User: What is the target, and where does this 71-residue minibinder sit on it?

Target sequence: MTIPKKILITDDDPINRKLVESLLKPNGYDIRSVESGQAALDAVDFDPPDLILLDLMMPGMDGFEVVRRLKADAATGRIPIVMLTALDDDGSRARLTSAGISVILTKPLDRWALQGCINQLLGGCHGIE

Starting binder: NPDEGLSPAQRRAKRRQRREFDATMEVIKQMIKERKRNMKPGDKVAGRKIAMLVKQYNLVKKNFDEWLAMQ

Here is the predicted structure of the unmutated complex.
Amino acid sequence: MTIPKKILITDDDPINRKLVESLLKPNGYDIRSVESGQAALDAVDFDPPDLILLDLMMPGMDGFEVVRRLKADAATGRIPIVMLTALDDDGSRARLTSAGISVILTKPLDRWALQGCINQLLGGCHGIE
Amino acid sequence: NPDEGLSPAQRRAKRRQRREFDATMEVIKQMIKERKRNMKPGDKVAGRKIAMLVKQYNLVKKNFDEWLAMQ
Repeated sequence: MTIPKKILITDDDPINRKLVESLLKPNGYDIRSVESGQAALDAVDFDPPDLILLDLMMPGMDGFEVVRRLKADAATGRIPIVMLTALDDDGSRARLTSAGISVILTKPLDRWALQGCINQLLGGCHGIE
Repeated sequence: NPDEGLSPAQRRAKRRQRREFDATMEVIKQMIKERKRNMKPGDKVAGRKIAMLVKQYNLVKKNFDEWLAMQ
């Protein structure tokens, strides 16, 4: 009964997707990645992840809109979301906090901060095994 | 000898962690090389993306050095 936790990575830049996959590879997660906000919504509907790593600035449907849609639906609103952003300003943080997002990581991504926040949001026991 | 007192399982875990850090740094280094080869002269967007990858490489290296110091 030790099914690996499923993590969905959403980022329009294939370099960023591969980077995040590489940073998390040692943790043994079941990692899926998608290239757009719409693809993230479709993936959540098809196979809900245990946690979403979501880029804030994407063309078309940005991370704010993805959060809004996921939080508006009771079936998906409980999935933890970690926002990844190059922006670290009070306006963006306040907007995300108001939308129910408590974890925001700035790029470049610190491996320890990334692993720590995922472990805490997934119940804190994942890295002990 | 920094490996003194470690069990065989601990030594294997330490070697695996080293390999994973090395692999991540190599992935980023290859991404930088690829983008530099494909970069058109004067492409500021590509230049900023390369600069972010260099910052990312340096941060992974810093995390690696921190991990080594704790071993």

Advisor: The target is the response regulator PleD from Pseudomonadota, possibly a single domain of it. All structures and outcomes here are computed predictions, not assay measurements.

Binder helix 1 follows the target helix bearing Ile15, Lys18, Leu19 and Ser22. Helix 2 mainly covers the target's Lys107 to Asp110 loop, and both reach its Arg111 and Trp112. Each mutant is compared with the reference, the best design so far.

User: What does K49L do?

Advisor: It is predicted to diminish binding. Lys49 on binder helix 2 grazes target Asp13, whereas leucine makes no lasting contact. A positive charge probably suits this acidic neighbour.

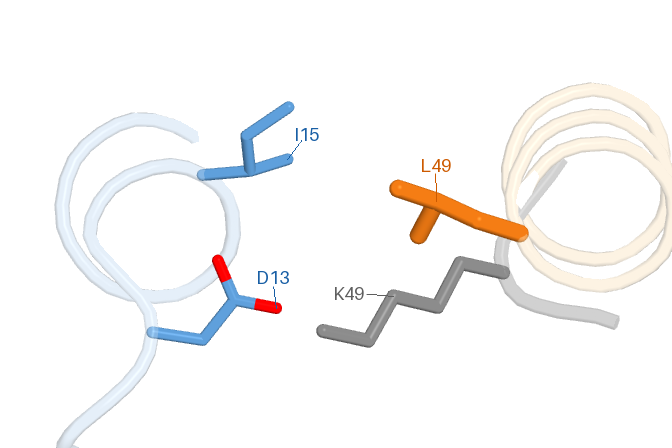
K49L near target Asp13 and Ile15, with the old side chain gray, the new one orange and target residues blue. The close-ups each come from a single predicted structure, whose polar contacts are dashed; a bond that most other predictions lack is treated as absent in the text.

User: And Q56V?

Advisor: Predicted binding is greatly reduced. Gln56 on binder helix 2 rests against target Leu19 and Pro108 and hydrogen-bonds to the Leu109 backbone. Valine's side chain cannot make that bond, which may be why the mutant has no reliable placement.

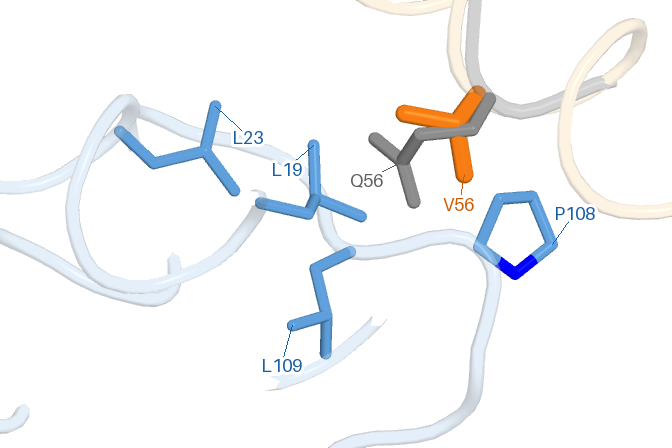
Q56V overlaid on the reference pose, with target Leu19, Leu23, Pro108 and Leu109.

User: What about A13M/Q17K?

Advisor: This is a far poorer predicted binder, with no dependable bound structure. On binder helix 1, Ala13 has no stable contact and Gln17 only brushes target Pro26 and Trp112, so the contacts do not explain the drop.

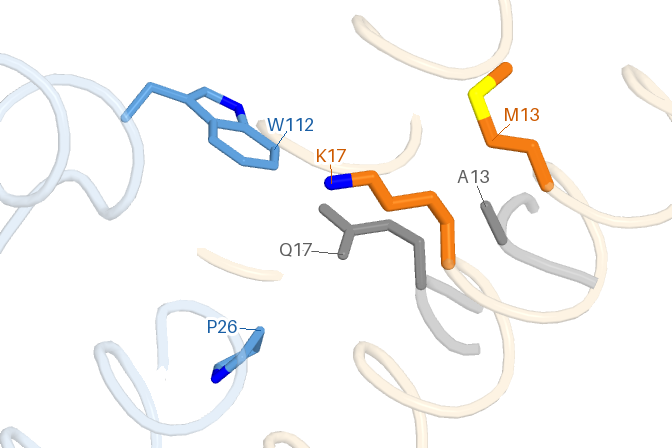
A13M/Q17K with target Pro26 and Trp112.

User: How does M31W/R35K fare?

Advisor: It is expected to enhance affinity and becomes the reference. On binder helix 1, Trp31 keeps methionine's contacts with target Ile15 and Lys18 and adds Leu19. Binder Lys35 still touches Ile15 but lacks arginine's salt bridge to target Asp13. Elsewhere, binder Glu20 pairs with target Lys25, while binder Val27 leaves Lys18. Broader hydrophobic coverage may help, though neither substitution is isolated.

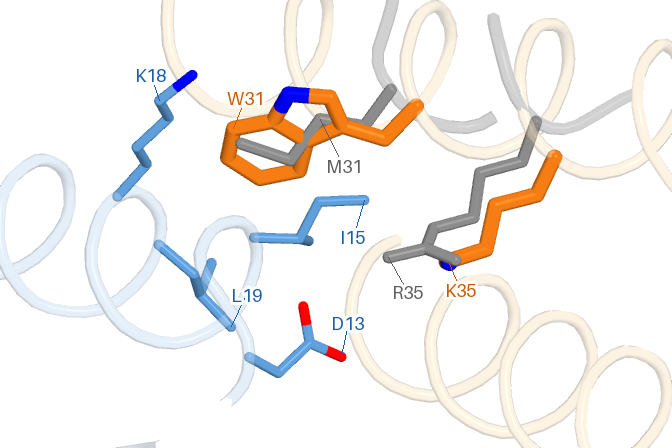
M31W/R35K with target Asp13, Ile15, Lys18 and Leu19.

User: And K35E/K49R?

Advisor: Predicted binding falls steeply, and no convincing complex emerges. In the reference, binder Lys35 touches target Ile15, and binder Lys49 forms a salt bridge with target Asp13. Arginine preserves charge, so repulsion between the new glutamate and Asp13 is one plausible cause.

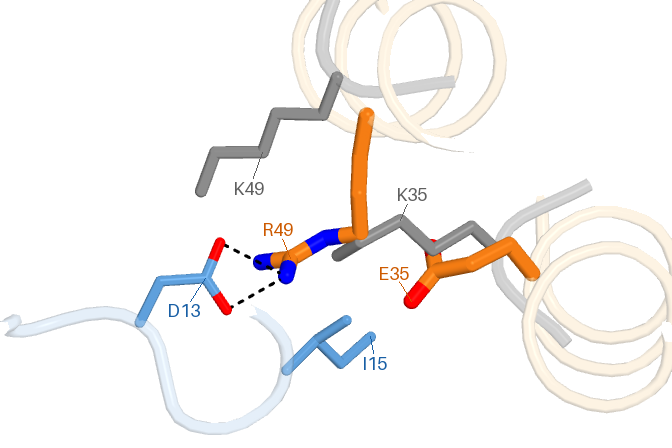
K35E/K49R with target Asp13 and Ile15.

User: What does N63Q do?

Advisor: It is expected to reduce affinity. Asn63 on binder helix 2 hydrogen-bonds to target Asp110 and the Arg111 backbone while touching Trp112. Glutamine loses the backbone bond, suggesting it is too long. Binder Leu59 also loses target Leu109, and binder Glu66 its bond to Trp112.

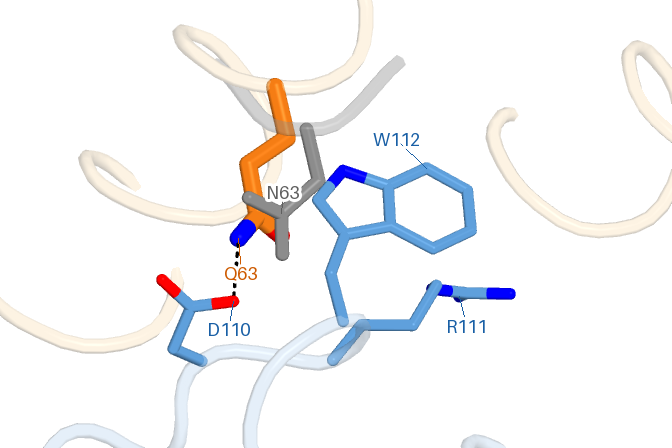
N63Q with target Asp110, Arg111 and Trp112.

User: How about F21E?

Advisor: Predicted binding is reduced. Phe21 on binder helix 1 lies against target Arg111 and Trp112. Glutamate trades that packing for a salt bridge to Arg111, and other contacts lapse, including binder Asn63's bond to target Asp110. The ring seems worth more than the charge pair.

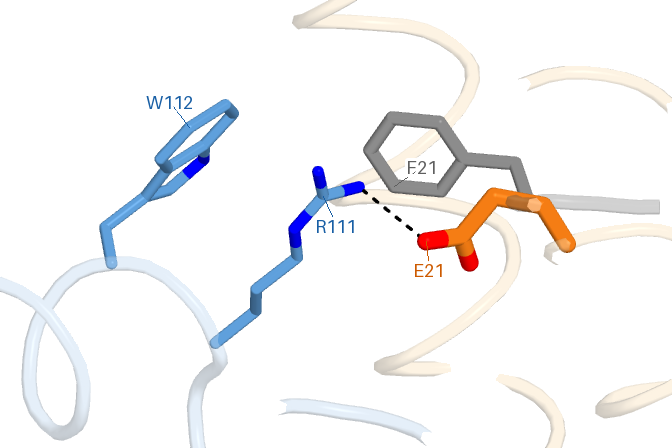
F21E with target Arg111 and Trp112.

User: And K49F/N63D?

Advisor: The pair is predicted to diminish binding sharply, leaving the binder's position uncertain. Phenylalanine cannot keep the salt bridge to target Asp13, and aspartate replaces a hydrogen-bond donor with a negative charge beside target Asp110. Either could be responsible.

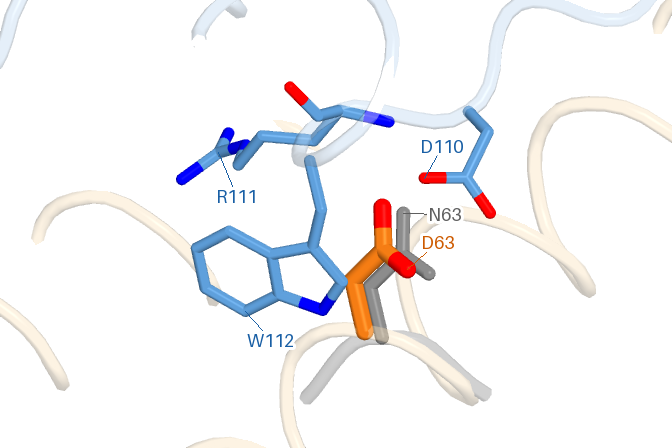
N63D from this mutant overlaid on the reference pose, with target Asp110, Arg111 and Trp112.

User: What happens with M52Q/L59I?

Advisor: It is a much poorer predicted binder, without a trustworthy placement. On binder helix 2, Met52 covers target Lys107 and Pro108, and Leu59 spans target Pro108 to Asp110. Glutamine's polarity or isoleucine's branching near the backbone might spoil the fit against this loop.

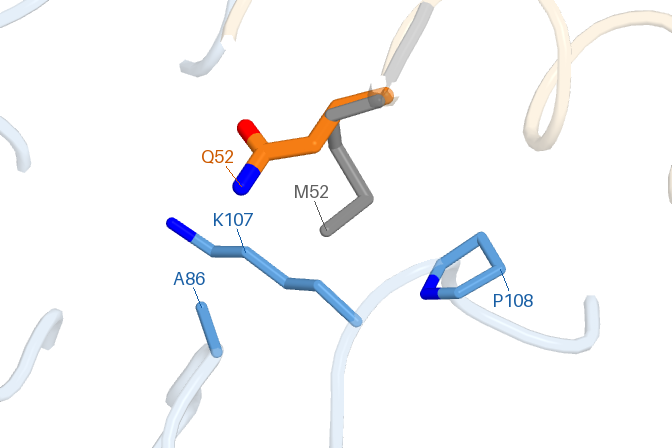
M52Q from this mutant overlaid on the reference pose, with target Ala86, Lys107 and Pro108.

User: And W31E/N63L?

Advisor: Expected affinity drops greatly, and the bound arrangement is unresolved. Glutamate puts a charge where binder Trp31 covers target Ile15, Lys18 and Leu19. Leucine cannot reproduce binder Asn63's hydrogen bonds to target Asp110 and Arg111. Both mismatches may contribute.

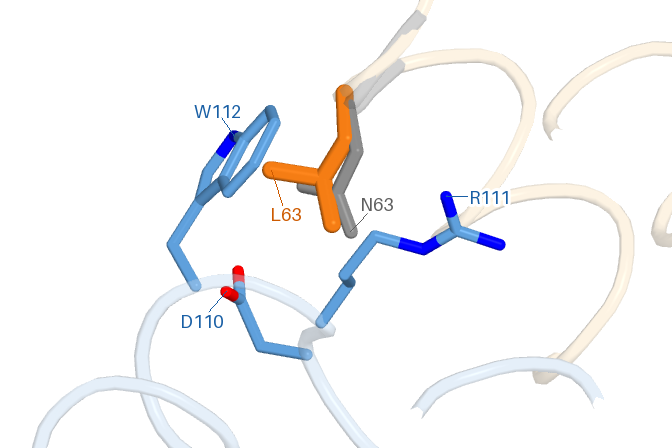
N63L from this mutant overlaid on the reference pose, with target Asp110, Arg111 and Trp112.

User: What about Q17K/W31L?

Advisor: Predicted binding is improved, and this becomes the reference. Binder Leu31 touches target Ile15 and Lys18 but not Leu19, while binder Lys17 gives up glutamine's glancing contacts. Binder Thr24 and Val27 gain contacts with target Ser22, and binder Asn63's backbone bonds to target Trp112, although binder Glu20 and Glu66 lose their bonds to target Lys25 and Trp112. The smaller leucine may let the helices settle differently, but the credit cannot be divided.

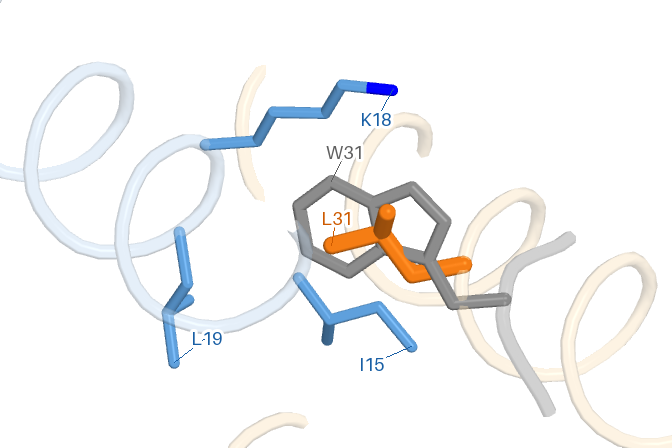
W31L with target Ile15, Lys18 and Leu19.

User: How does E34K/E66K fare?

Advisor: It is expected to reduce affinity greatly. Binder Glu34 on helix 1 skims target Lys18, and lysine there finds no partner. On helix 2, Lys66 removes a like-charge pairing with target Asp110 and leans on Trp112, yet binder Asn63 loses its bonds to target Arg111 and Trp112. Those losses, or repulsion from Lys18, may outweigh the relief.

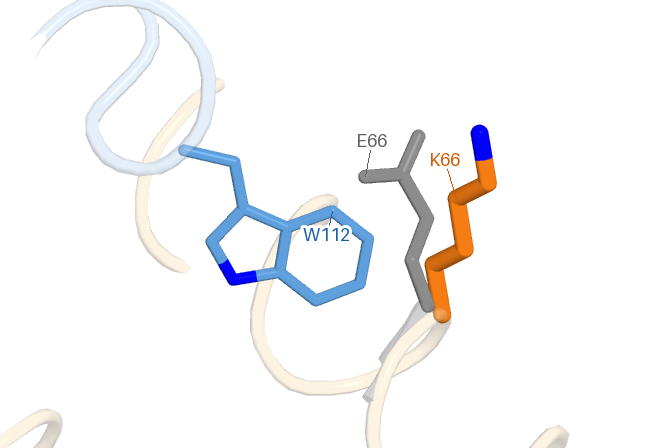
E66K with target Trp112.

User: And T24E/A46E?

Advisor: This is a poorer predicted binder. Thr24 on binder helix 1 hydrogen-bonds to target Ser22 and Arg111. Glutamate reaches target Leu23 and forms a salt bridge with Arg111, but abandons Ser22. On helix 2, Glu46 replaces a noncontacting alanine and brings negative charge near target Asp13. New salt bridges from binder Glu34 and Lys35 apparently do not compensate.

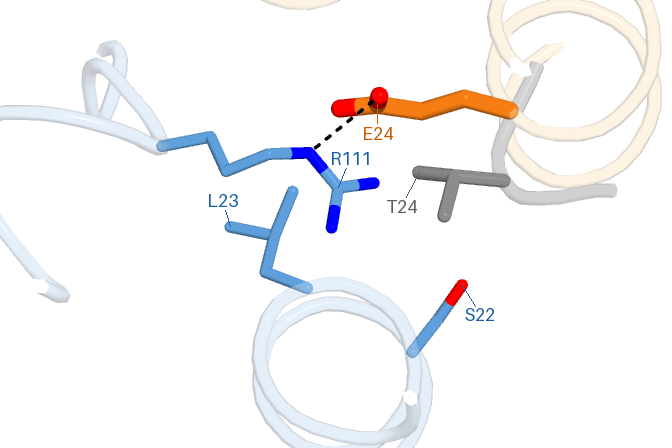
T24E with target Ser22, Leu23 and Arg111.

User: What does K35R do?

Advisor: It is predicted to boost binding and becomes the reference. The restored arginine keeps contact with target Ile15 and regains the Asp13 salt bridge, probably through its longer reach and forked tip. Binder Glu34 also meets Ile15 and pairs with target Lys18. This suggests that M31W/R35K gains despite its lysine.

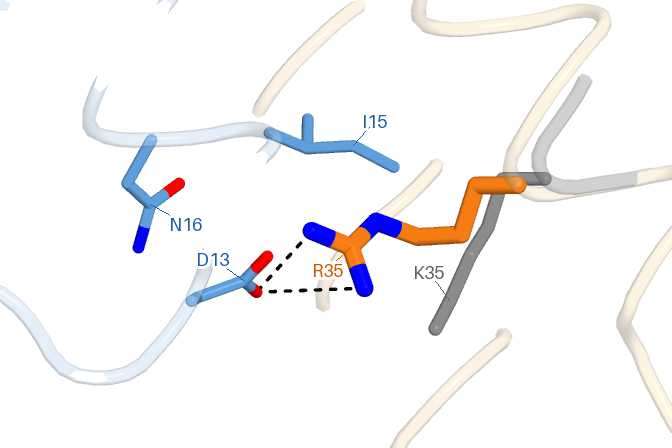
K35R with target Asp13, Ile15 and Asn16.

User: How about L31I/R35Y?

Advisor: Predicted binding is much reduced. Binder Leu31 touches target Ile15, Lys18 and Leu19 in this reference, whereas isoleucine reaches only Ile15. Tyrosine keeps Ile15 but offers target Asp13 a hydrogen bond in place of a salt bridge, and binder Glu34 loses its contacts. Thinner packing and lost charge pairing probably both matter.

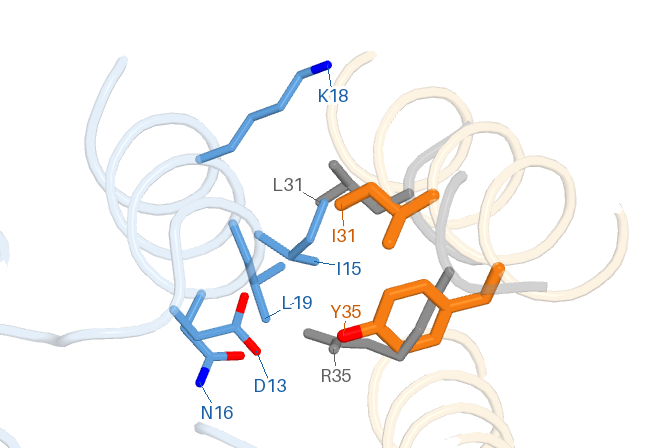
L31I/R35Y with target Asp13, Ile15, Asn16, Lys18 and Leu19.

User: And T24E/K49R?

Advisor: It is predicted to diminish binding. Binder Arg49 pairs with both target Asp12 and Asp13, where lysine engages only Asp13. However, binder Glu24 again exchanges the bonds to target Ser22 for Leu23 contact and an Arg111 salt bridge, and binder Asn63 loses its bond to the Arg111 backbone. Both T24E mutants fall behind, which points toward threonine without isolating it.

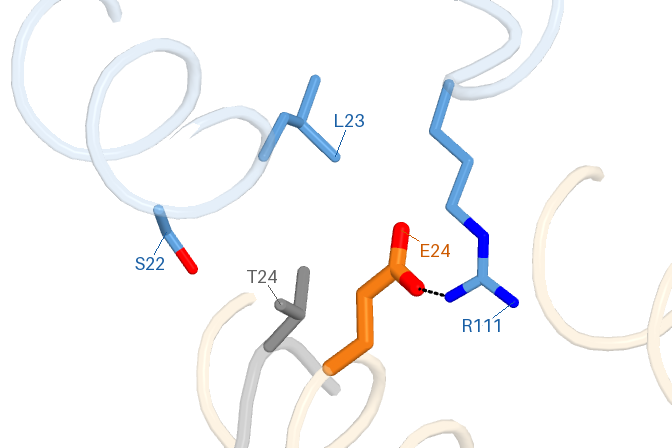
T24E with target Ser22, Leu23 and Arg111.

User: Which design is best overall?

Advisor: The reference after K35R, a far better predicted binder than the start. With Arg35 restored, its net change is Q17K/M31L.

Its sequence: NPDEGLSPAQRRAKRRKRREFDATMEVIKQLIKERKRNMKPGDKVAGRKIAMLVKQYNLVKKNFDEWLAMQ

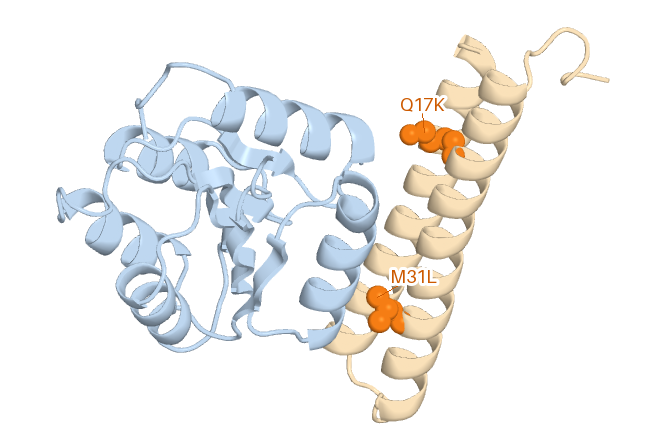
The final complex, with the target pale blue, the binder pale orange and side chains differing from the start as orange spheres.

User: What does this target want from a binder?

Advisor: On binder helix 1, the predictions favor aromatic Phe21 against target Arg111 and Trp112, and Arg35 paired with target Asp13. Less directly, they favor small, polar Thr24 beside target Ser22 and Leu31 over target Ile15, Lys18 and Leu19.

On binder helix 2, they favor positive Lys49 near target Asp13 and the amides Gln56 and Asn63, which hydrogen-bond to the target backbone. Nonpolar Met52 and Leu59 probably support packing around target Pro108.

They disfavor acidic side chains near target Asp13, changes to binder Asn63, and salt bridges gained at the expense of existing packing or hydrogen bonds.